The starting design was a 70-residue helical minibinder, modelled against cytochrome c from Oceanospirillaceae.

Target sequence: MKKALVVGLIACSTTAWSHSGATGVVKERMDQFKESKASVKALKKALKAQDFVTITKEAASINLWAKQLTKLFPAGSNPHPSEALDNIWQEFDQFERKAQEQIEASNKLNQAGIAKDISAATAAFKALTQTCKSCHNDYRK

Starting binder sequence: QEFTEEETRYFLLMLDLLDEFEETGDEAIAQALLEAMQRGGPNAADAFRDAVEADDEDEEAYRRFRRVVQ

Computed backbone of the complex, before any changes:
Amino acid sequence: MKKALVVGLIACSTTAWSHSGATGVVKERMDQFKESKASVKALKKALKAQDFVTITKEAASINLWAKQLTKLFPAGSNPHPSEALDNIWQEFDQFERKAQEQIEASNKLNQAGIAKDISAATAAFKALTQTCKSCHNDYRK
Amino acid sequence: QEFTEEETRYFLLMLDLLDEFEETGDEAIAQALLEAMQRGGPNAADAFRDAVEADDEDEEAYRRFRRVVQ
Repeated sequence: MKKALVVGLIACSTTAWSHSGATGVVKERMDQFKESKASVKALKKALKAQDFVTITKEAASINLWAKQLTKLFPAGSNPHPSEALDNIWQEFDQFERKAQEQIEASNKLNQAGIAKDISAATAAFKALTQTCKSCHNDYRK
Repeated sequence: QEFTEEETRYFLLMLDLLDEFEETGDEAIAQALLEAMQRGGPNAADAFRDAVEADDEDEEAYRRFRRVVQ
């Protein structure tokens, strides 16, 4: 009696869900920038609603990301489809200082949320958006 | 930068009016936003413009608002 062997081949094609085909550290920082933009939108909504729980949570999330920001820009990490300008690495000390400003602004926003101080939260949010604008204008295509 | 309670109220009002204008296209809402920017003073209006520039959707709505109130 012949024994029939059933060989099931499942071709596992990994579909990379990547915006613009980015991989490695470039993909990681692009994904983190998307998350930070979502956090800024959530903060605007929470400020309008005076939702201090959300203000506190989203500020802590941005603070954590800002502390890791410069690690996402190692030397030589600017191939296509990166949108970063090369002058980040030429002026890395200035880039680090802008990241520190974002750390400080997000920390103040977190503290204002804990204190339930809407005026302090609004001032810290302005400082936070100014750091995003400054970095975007100076270092992003 | 420090914000007075009045500046804070106008800043939050400007954000709300921009969102309402984006949804409705209502010219009366655009006029209310223009008035809020004038009454809130330069500190609140600058904060509003900075927040708008940080968000692509708000930037689009703001350009439409500017065309309406010219």

The binder lay across two helical stretches of the target, Lys37 to Lys48 and Ile118 to Lys133, which together formed a surface rich in lysine. From the binder's first helix, Thr8, Phe11 and Leu12 covered a patch made of target Leu47, Ile118, Ser119, Thr122 and Phe125, while Leu15 and Asp19 met target Lys48. Binder Phe3 rested nearby on target Thr122, Ala123 and Lys126. The third helix ran past target Lys126, Gln130 and Lys133, and just beyond it the binder's Asp55, Asp56 and Asp58 faced target Lys37, Lys41 and Lys44.

All structures and outcomes described here came from computation, with nothing measured in a laboratory. Each variant was built on the running best, which at first was the starting design.

The first variant combined Q1D and E53Q, and predicted binding was essentially unchanged. Binder residue 1 only grazed target Ala123 in either form. Binder Gln53 still lay against target Lys133, with a hydrogen bond replacing the salt bridge of Glu53, which suggests that a neutral polar partner could serve this lysine. Neither edit was kept.

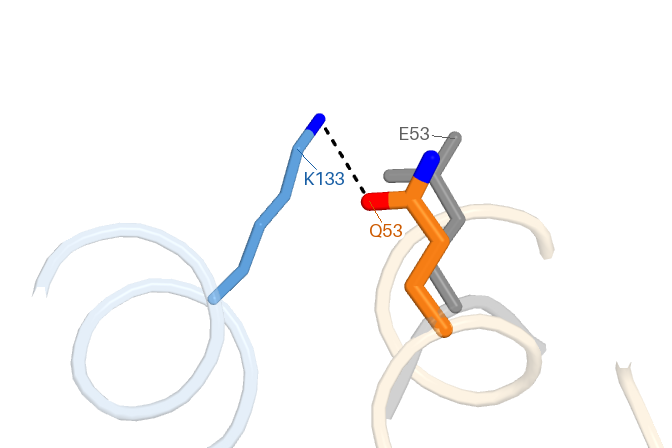
E53Q beside target Lys133, with the old side chain in gray, the new one in orange and the target residue in blue. These views use one predicted model apiece and draw its polar contacts as dashes; some don't hold up in repeat predictions, and the text doesn't count them.

D16F greatly reduced predicted binding. Binder Asp16 had made only marginal contact with target Lys48, yet with phenylalanine there the binder could not be placed reliably. An aromatic ring may be a poor substitute for an acid beside this lysine, although so light a contact hardly explains the size of the loss.

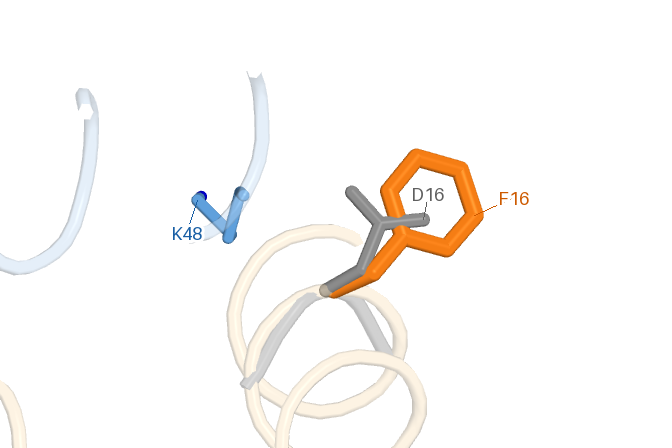
D16F near target Lys48, with the variant laid onto the earlier design's pose.

With E5A, the modelled interface was about as good as before. Glutamate and alanine both sat at the edge of contact with target Ser119, so shortening the side chain apparently removed little of value. The starting design remained the running best.

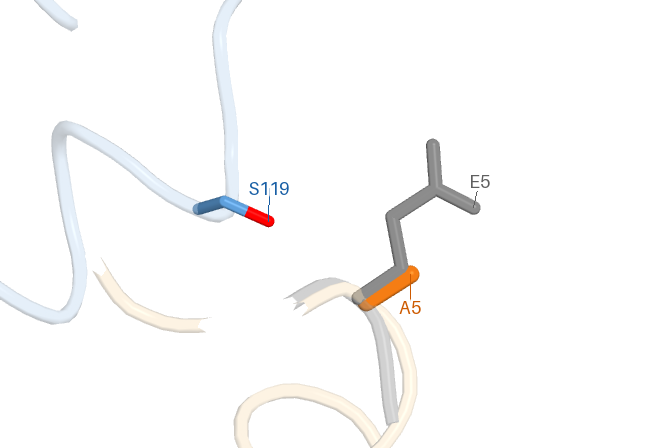
E5A beside target Ser119.

T8N and D19Y together were expected to hurt badly. Binder Thr8 had nestled against target Ile118 and hydrogen-bonded to Ser119, while binder Asp19 had formed a salt bridge with target Lys48. The variant had no dependable bound arrangement. Disturbing the threonine's fit or removing the charge pair could each have been responsible.

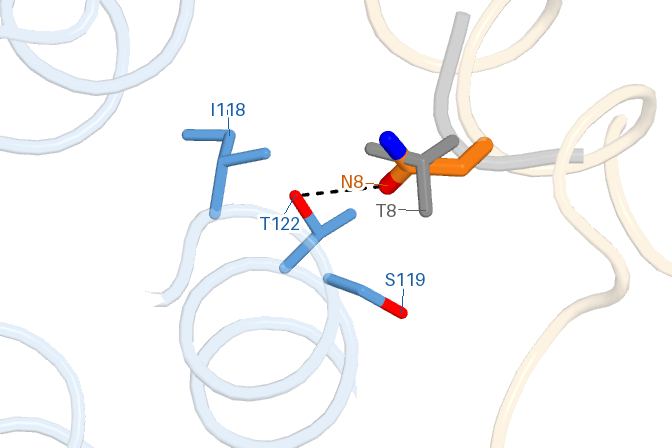
T8N among target Ile118, Ser119 and Thr122.

A variant carrying L15R, D50W and D56Q was a far poorer predicted binder. The original residues had touched target Lys48, Gln130 and Lys37, respectively, and the new complex was too uncertain to interpret. Adding an arginine while removing two acids plausibly worked against a positively charged surface, though the bulk of tryptophan may also have mattered.

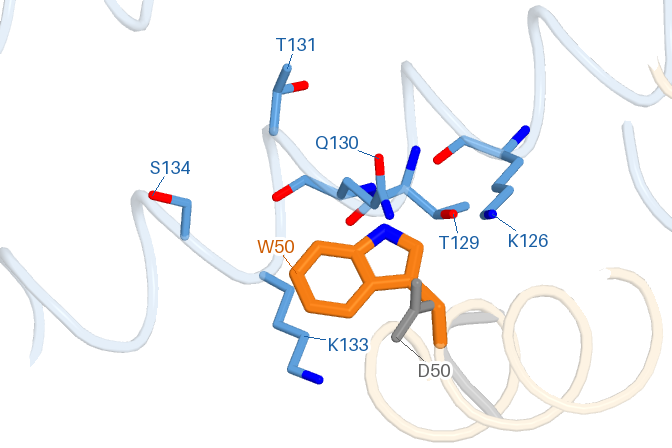
D50W laid onto the earlier design's pose, near target Lys126, Thr129, Gln130 and Lys133.

R49E improved predicted binding and gave a new running best. Neither arginine nor glutamate at this position in the binder's third helix held a steady contact with the target, so direct contacts do not explain the gain. One possibility is that reversing the charge made the binder more attractive to the target's lysines at a distance.

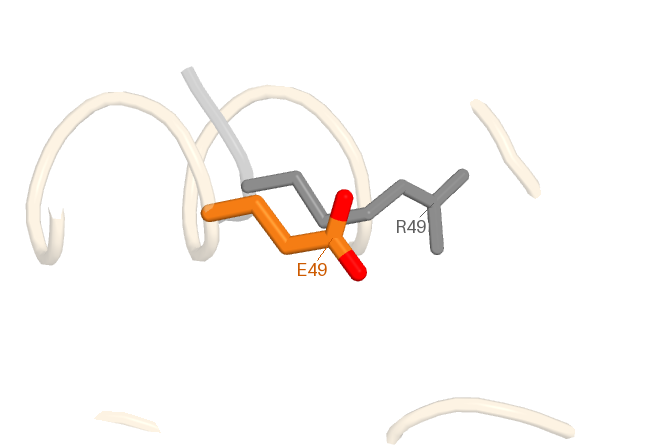
R49E on the binder, with no target residue close enough to be drawn.

A32R left predicted binding much where it was and was not carried forward. This position, in the binder's second helix, stayed out of contact. Elsewhere, binder Leu12 and Asp16 settled against target Ile118 and Lys48, respectively, while binder Asn43 lost its hydrogen bond to target Lys126. Since an added positive charge was tolerated here, net charge alone seems an incomplete guide.

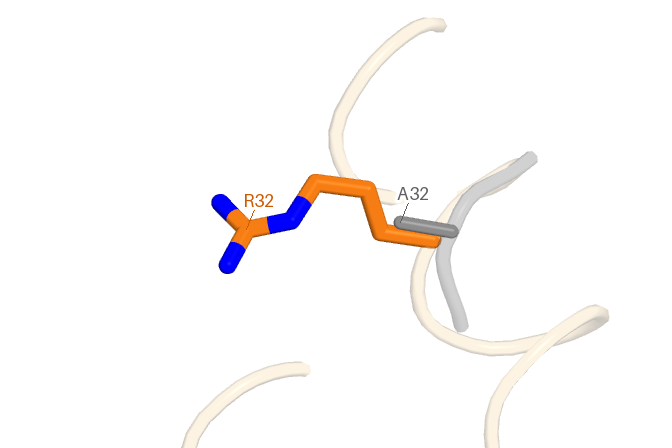
A32R on the binder, with no target residue near enough to show.

With A54K, the modelled interface deteriorated sharply. Binder Ala54 had just brushed target Val40, and the lysine variant found no convincing placement. A long, positive side chain was probably ill suited to a nonpolar spot flanked by the target's own lysines.

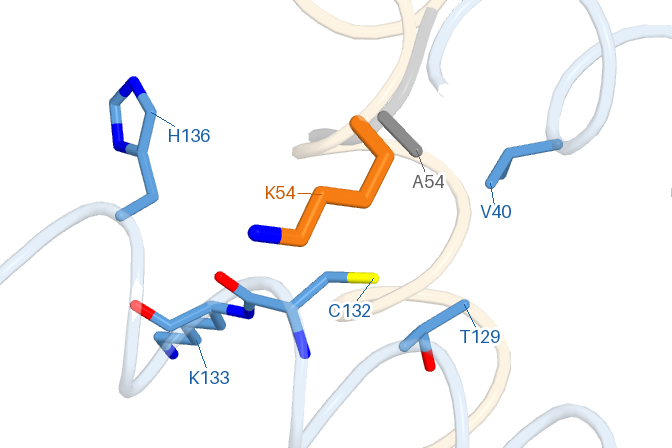
A54K with target Val40, Thr129, Cys132, Lys133 and His136.

Pairing D50N with A54V produced a far better predicted binder, and both edits joined R49E in the running best. Binder Val54 packed against target Val40, which alanine had scarcely reached, and binder Phe3 gained contact with target Ser119. In the previous running best, binder Asp50 had made a hydrogen bond to target Gln130 and a salt bridge to Lys133, whereas Asn50 only skimmed that area. Better nonpolar packing may have helped, as may sparing an acid the cost of shedding its water, but this variant could not separate the two.

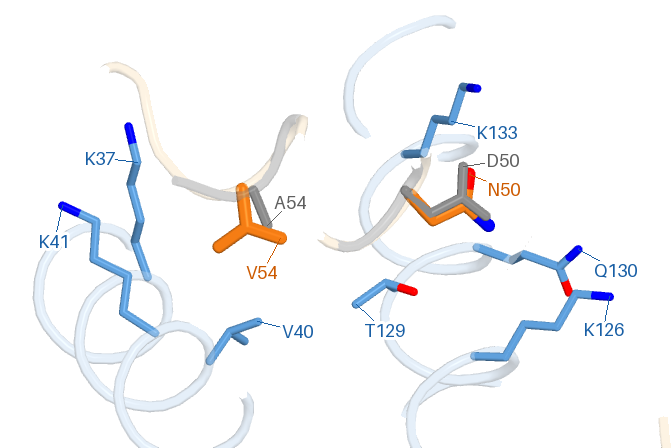
D50N and A54V with nearby target residues, including Val40, Thr129, Gln130 and Lys133.

D55R was expected to make a much weaker binder. Asp55, in a binder loop, had leaned on target Lys41 and formed a salt bridge with Lys44. Arginine left the binding mode unresolved, most likely because it turned attraction to those lysines into repulsion.

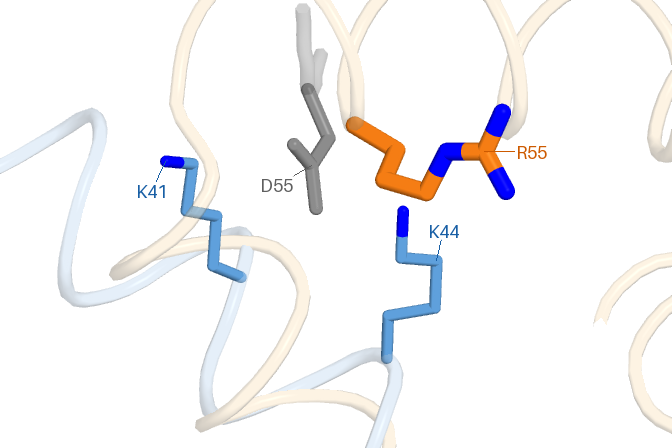
D55R near target Lys41 and Lys44, with the variant laid onto the earlier design's pose.

N50E greatly reduced predicted binding as well. Glutamate pressed against target Gln130, where asparagine had made only glancing contact. Closer contact was therefore no guarantee of a gain, and the charge or extra length of glutamate seems to have been unwelcome despite the lysines nearby.

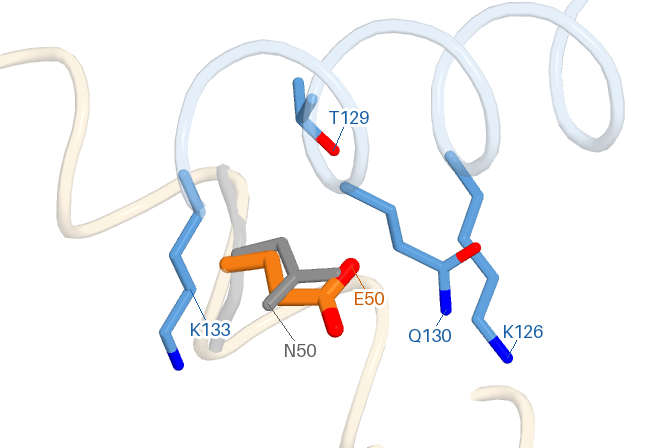
N50E facing target Lys126, Thr129, Gln130 and Lys133.

Combining D16F with D55G gave a much poorer predicted binder, for which no trustworthy complex emerged. Glycine removed the side chain that had engaged target Lys41 and Lys44, and it may have loosened the binder's loop. However, D16F had already been damaging alone, so the contribution of glycine remained unknown.

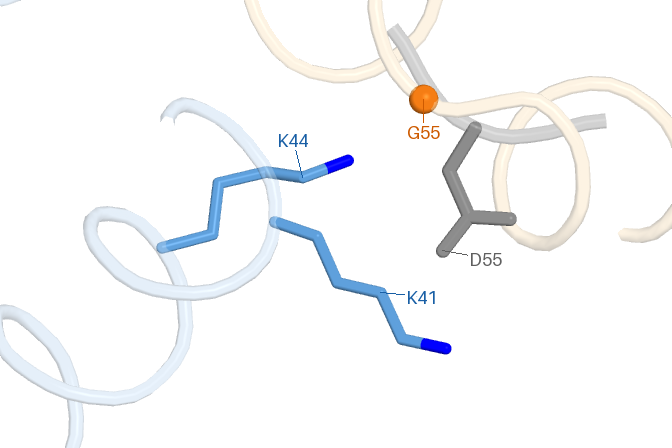
D55G beside target Lys41 and Lys44.

With L12M and V54A, the modelled interface deteriorated severely. Binder Met12 kept leucine's contact with target Leu47 and also reached Ile118, and binder Ala54 still touched target Val40. Binder Ala51 exchanged a backbone hydrogen bond to target Lys44 for simple packing. These modest shifts do not readily explain the loss. Alanine may have filled the space beside Val40 less well than valine, but flexible methionine could also have carried a cost.

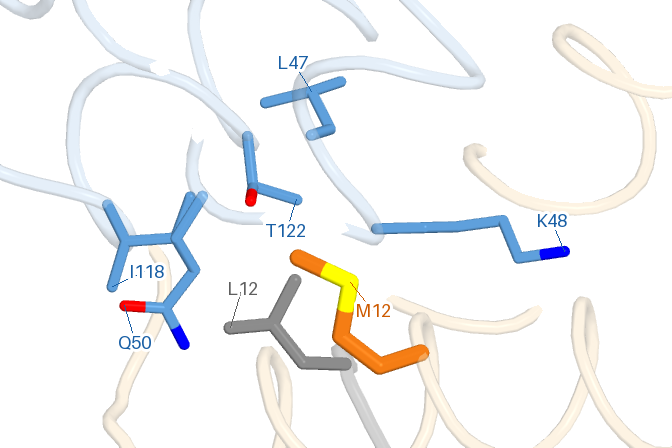
L12M among target Leu47, Lys48, Gln50, Ile118 and Thr122.

D19E together with N50D was expected to hurt greatly. Binder Glu19 preserved the salt bridge to target Lys48, and binder Asp50 recovered its hydrogen bond to target Gln130 and salt bridge to Lys133. Meanwhile, binder Gln1 gained a hydrogen bond to target Lys126, and binder Phe3 lost touch with target Ser119. Read alongside N50E, this suggests that an acid at position 50 was unfavorable even when it found partners, although the longer side chain at 19 may have shared the blame.

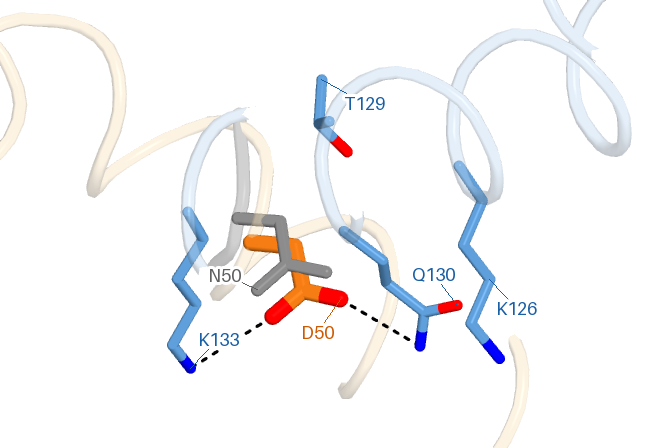
N50D facing target Lys126, Thr129, Gln130 and Lys133.

D58N made no appreciable difference to predicted binding. The salt bridge to target Lys44 became a hydrogen bond, and binder Ala51 lost its backbone hydrogen bond to the same lysine. As at position 53, an amide appeared able to stand in for an acid. The running best retained Asp58.

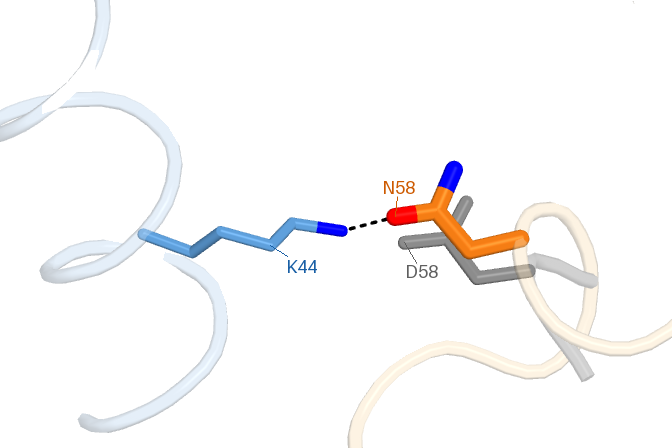
D58N beside target Lys44.

A47V and D56M together reduced predicted binding by a wide margin. Ala47, in the binder's third helix, had rested on target Lys126, and Asp56, in its fourth, had formed a salt bridge with target Lys37. With both replaced, the binder's position on the target became uncertain. The branched valine may have crowded a tight spot or strained the helix, and methionine could offer no charge to pair with a lysine, but the two effects could not be told apart.

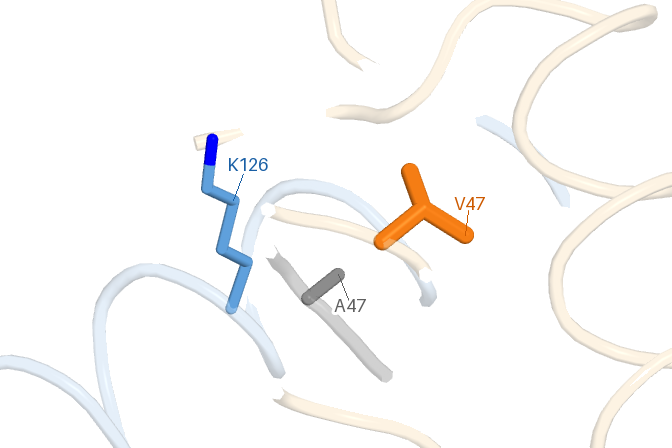
A47V near target Lys126, with the variant laid onto the earlier design's pose.

The variant with E5D, D16E and F48L was expected to be a stronger binder and became the running best. Binder Asp5 hydrogen-bonded to target Ser119, and the longer Glu16 lay against target Lys48, firming up what had been fringe contacts. Binder residue 48 had no steady contact as either phenylalanine or leucine. Elsewhere, binder Asn43 added a backbone hydrogen bond to target Lys126, while binder Ala51 lost its backbone bond to target Lys44 and binder Asp56 its salt bridge to target Lys37. Adjusting the reach of the acids while keeping their charge may have helped, but no single edit can be credited.

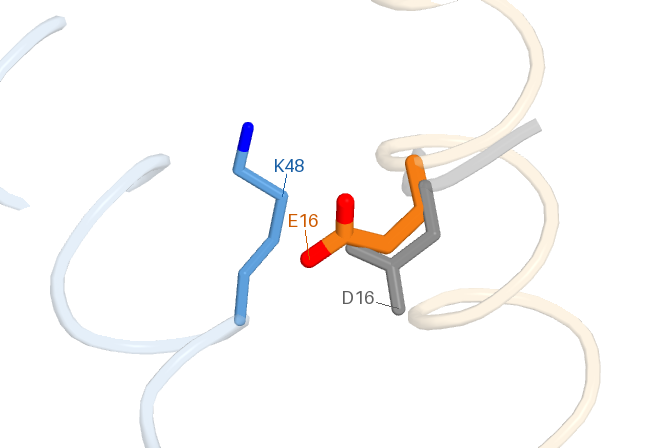
D16E beside target Lys48.

L15E, N43Q and D55Q in combination made a far poorer predicted binder. Binder Leu15 had lain along target Lys44 and Lys48, Asn43 had hydrogen-bonded to target Lys126, and Asp55 had by then formed its salt bridge with target Lys41. No reliable complex was obtained for the variant. Leucine may have suited the nonpolar stems of the lysines better than glutamate did, though the longer amide at 43 or the lost charge at 55 could equally have been at fault. None of these edits was kept.

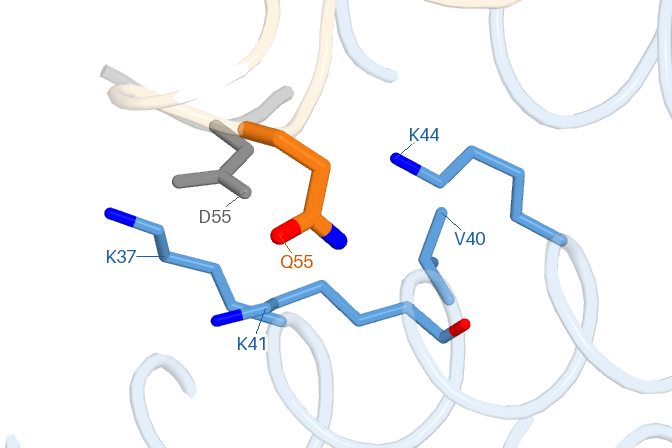
D55Q laid onto the earlier design's pose, near target Lys37, Val40, Lys41 and Lys44.

The best design overall carried E5D, D16E, F48L, R49E, D50N and A54V. It was a far better predicted binder than the starting design, and its interface was modelled with confidence.

Final binder sequence: QEFTDEETRYFLLMLELLDEFEETGDEAIAQALLEAMQRGGPNAADALENAVEVDDEDEEAYRRFRRVVQ

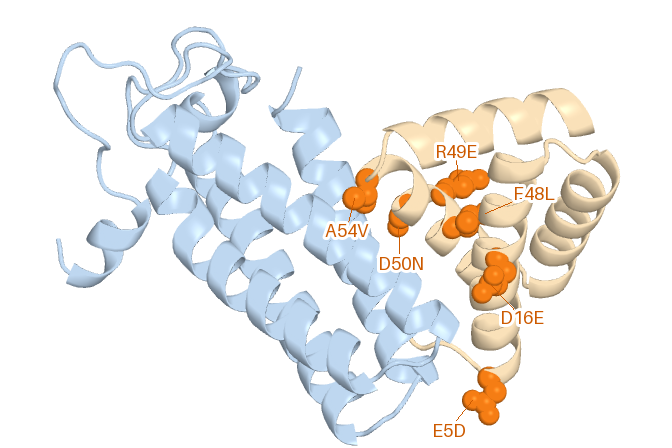
The whole final complex, with the target in pale blue, the binder in pale orange and the side chains that differ from the start as orange spheres.

Against this target, the predictions favor snug nonpolar contacts bordered by acidic and polar partners for the lysines. In the final model, binder Phe3, Phe11, Leu12 and Ala51 covered the patch around target Leu47, Ile118, Thr122 and Phe125, with binder Thr8 and Asp5 hydrogen-bonding to target Ser119. Binder Leu15 lay along target Lys44 and Lys48, and the small Ala47 and polar Asn43 met target Lys126. Most of these positions were never changed singly, so their exact needs are inferred. The largest gain came from pairing a compact nonpolar valine at binder position 54, against target Val40, with a neutral asparagine at 50.

Around that core, the predictions favor acids at binder positions 16 and 19, facing target Lys48, and at 55, facing target Lys41 and Lys44, as well as glutamate over arginine at 49. Either an acid or an amide appears to serve at 53 and 58. They argue against a positive side chain at 54 or 55, an aromatic ring at 16 and, despite the lysines close by, an acid at 50.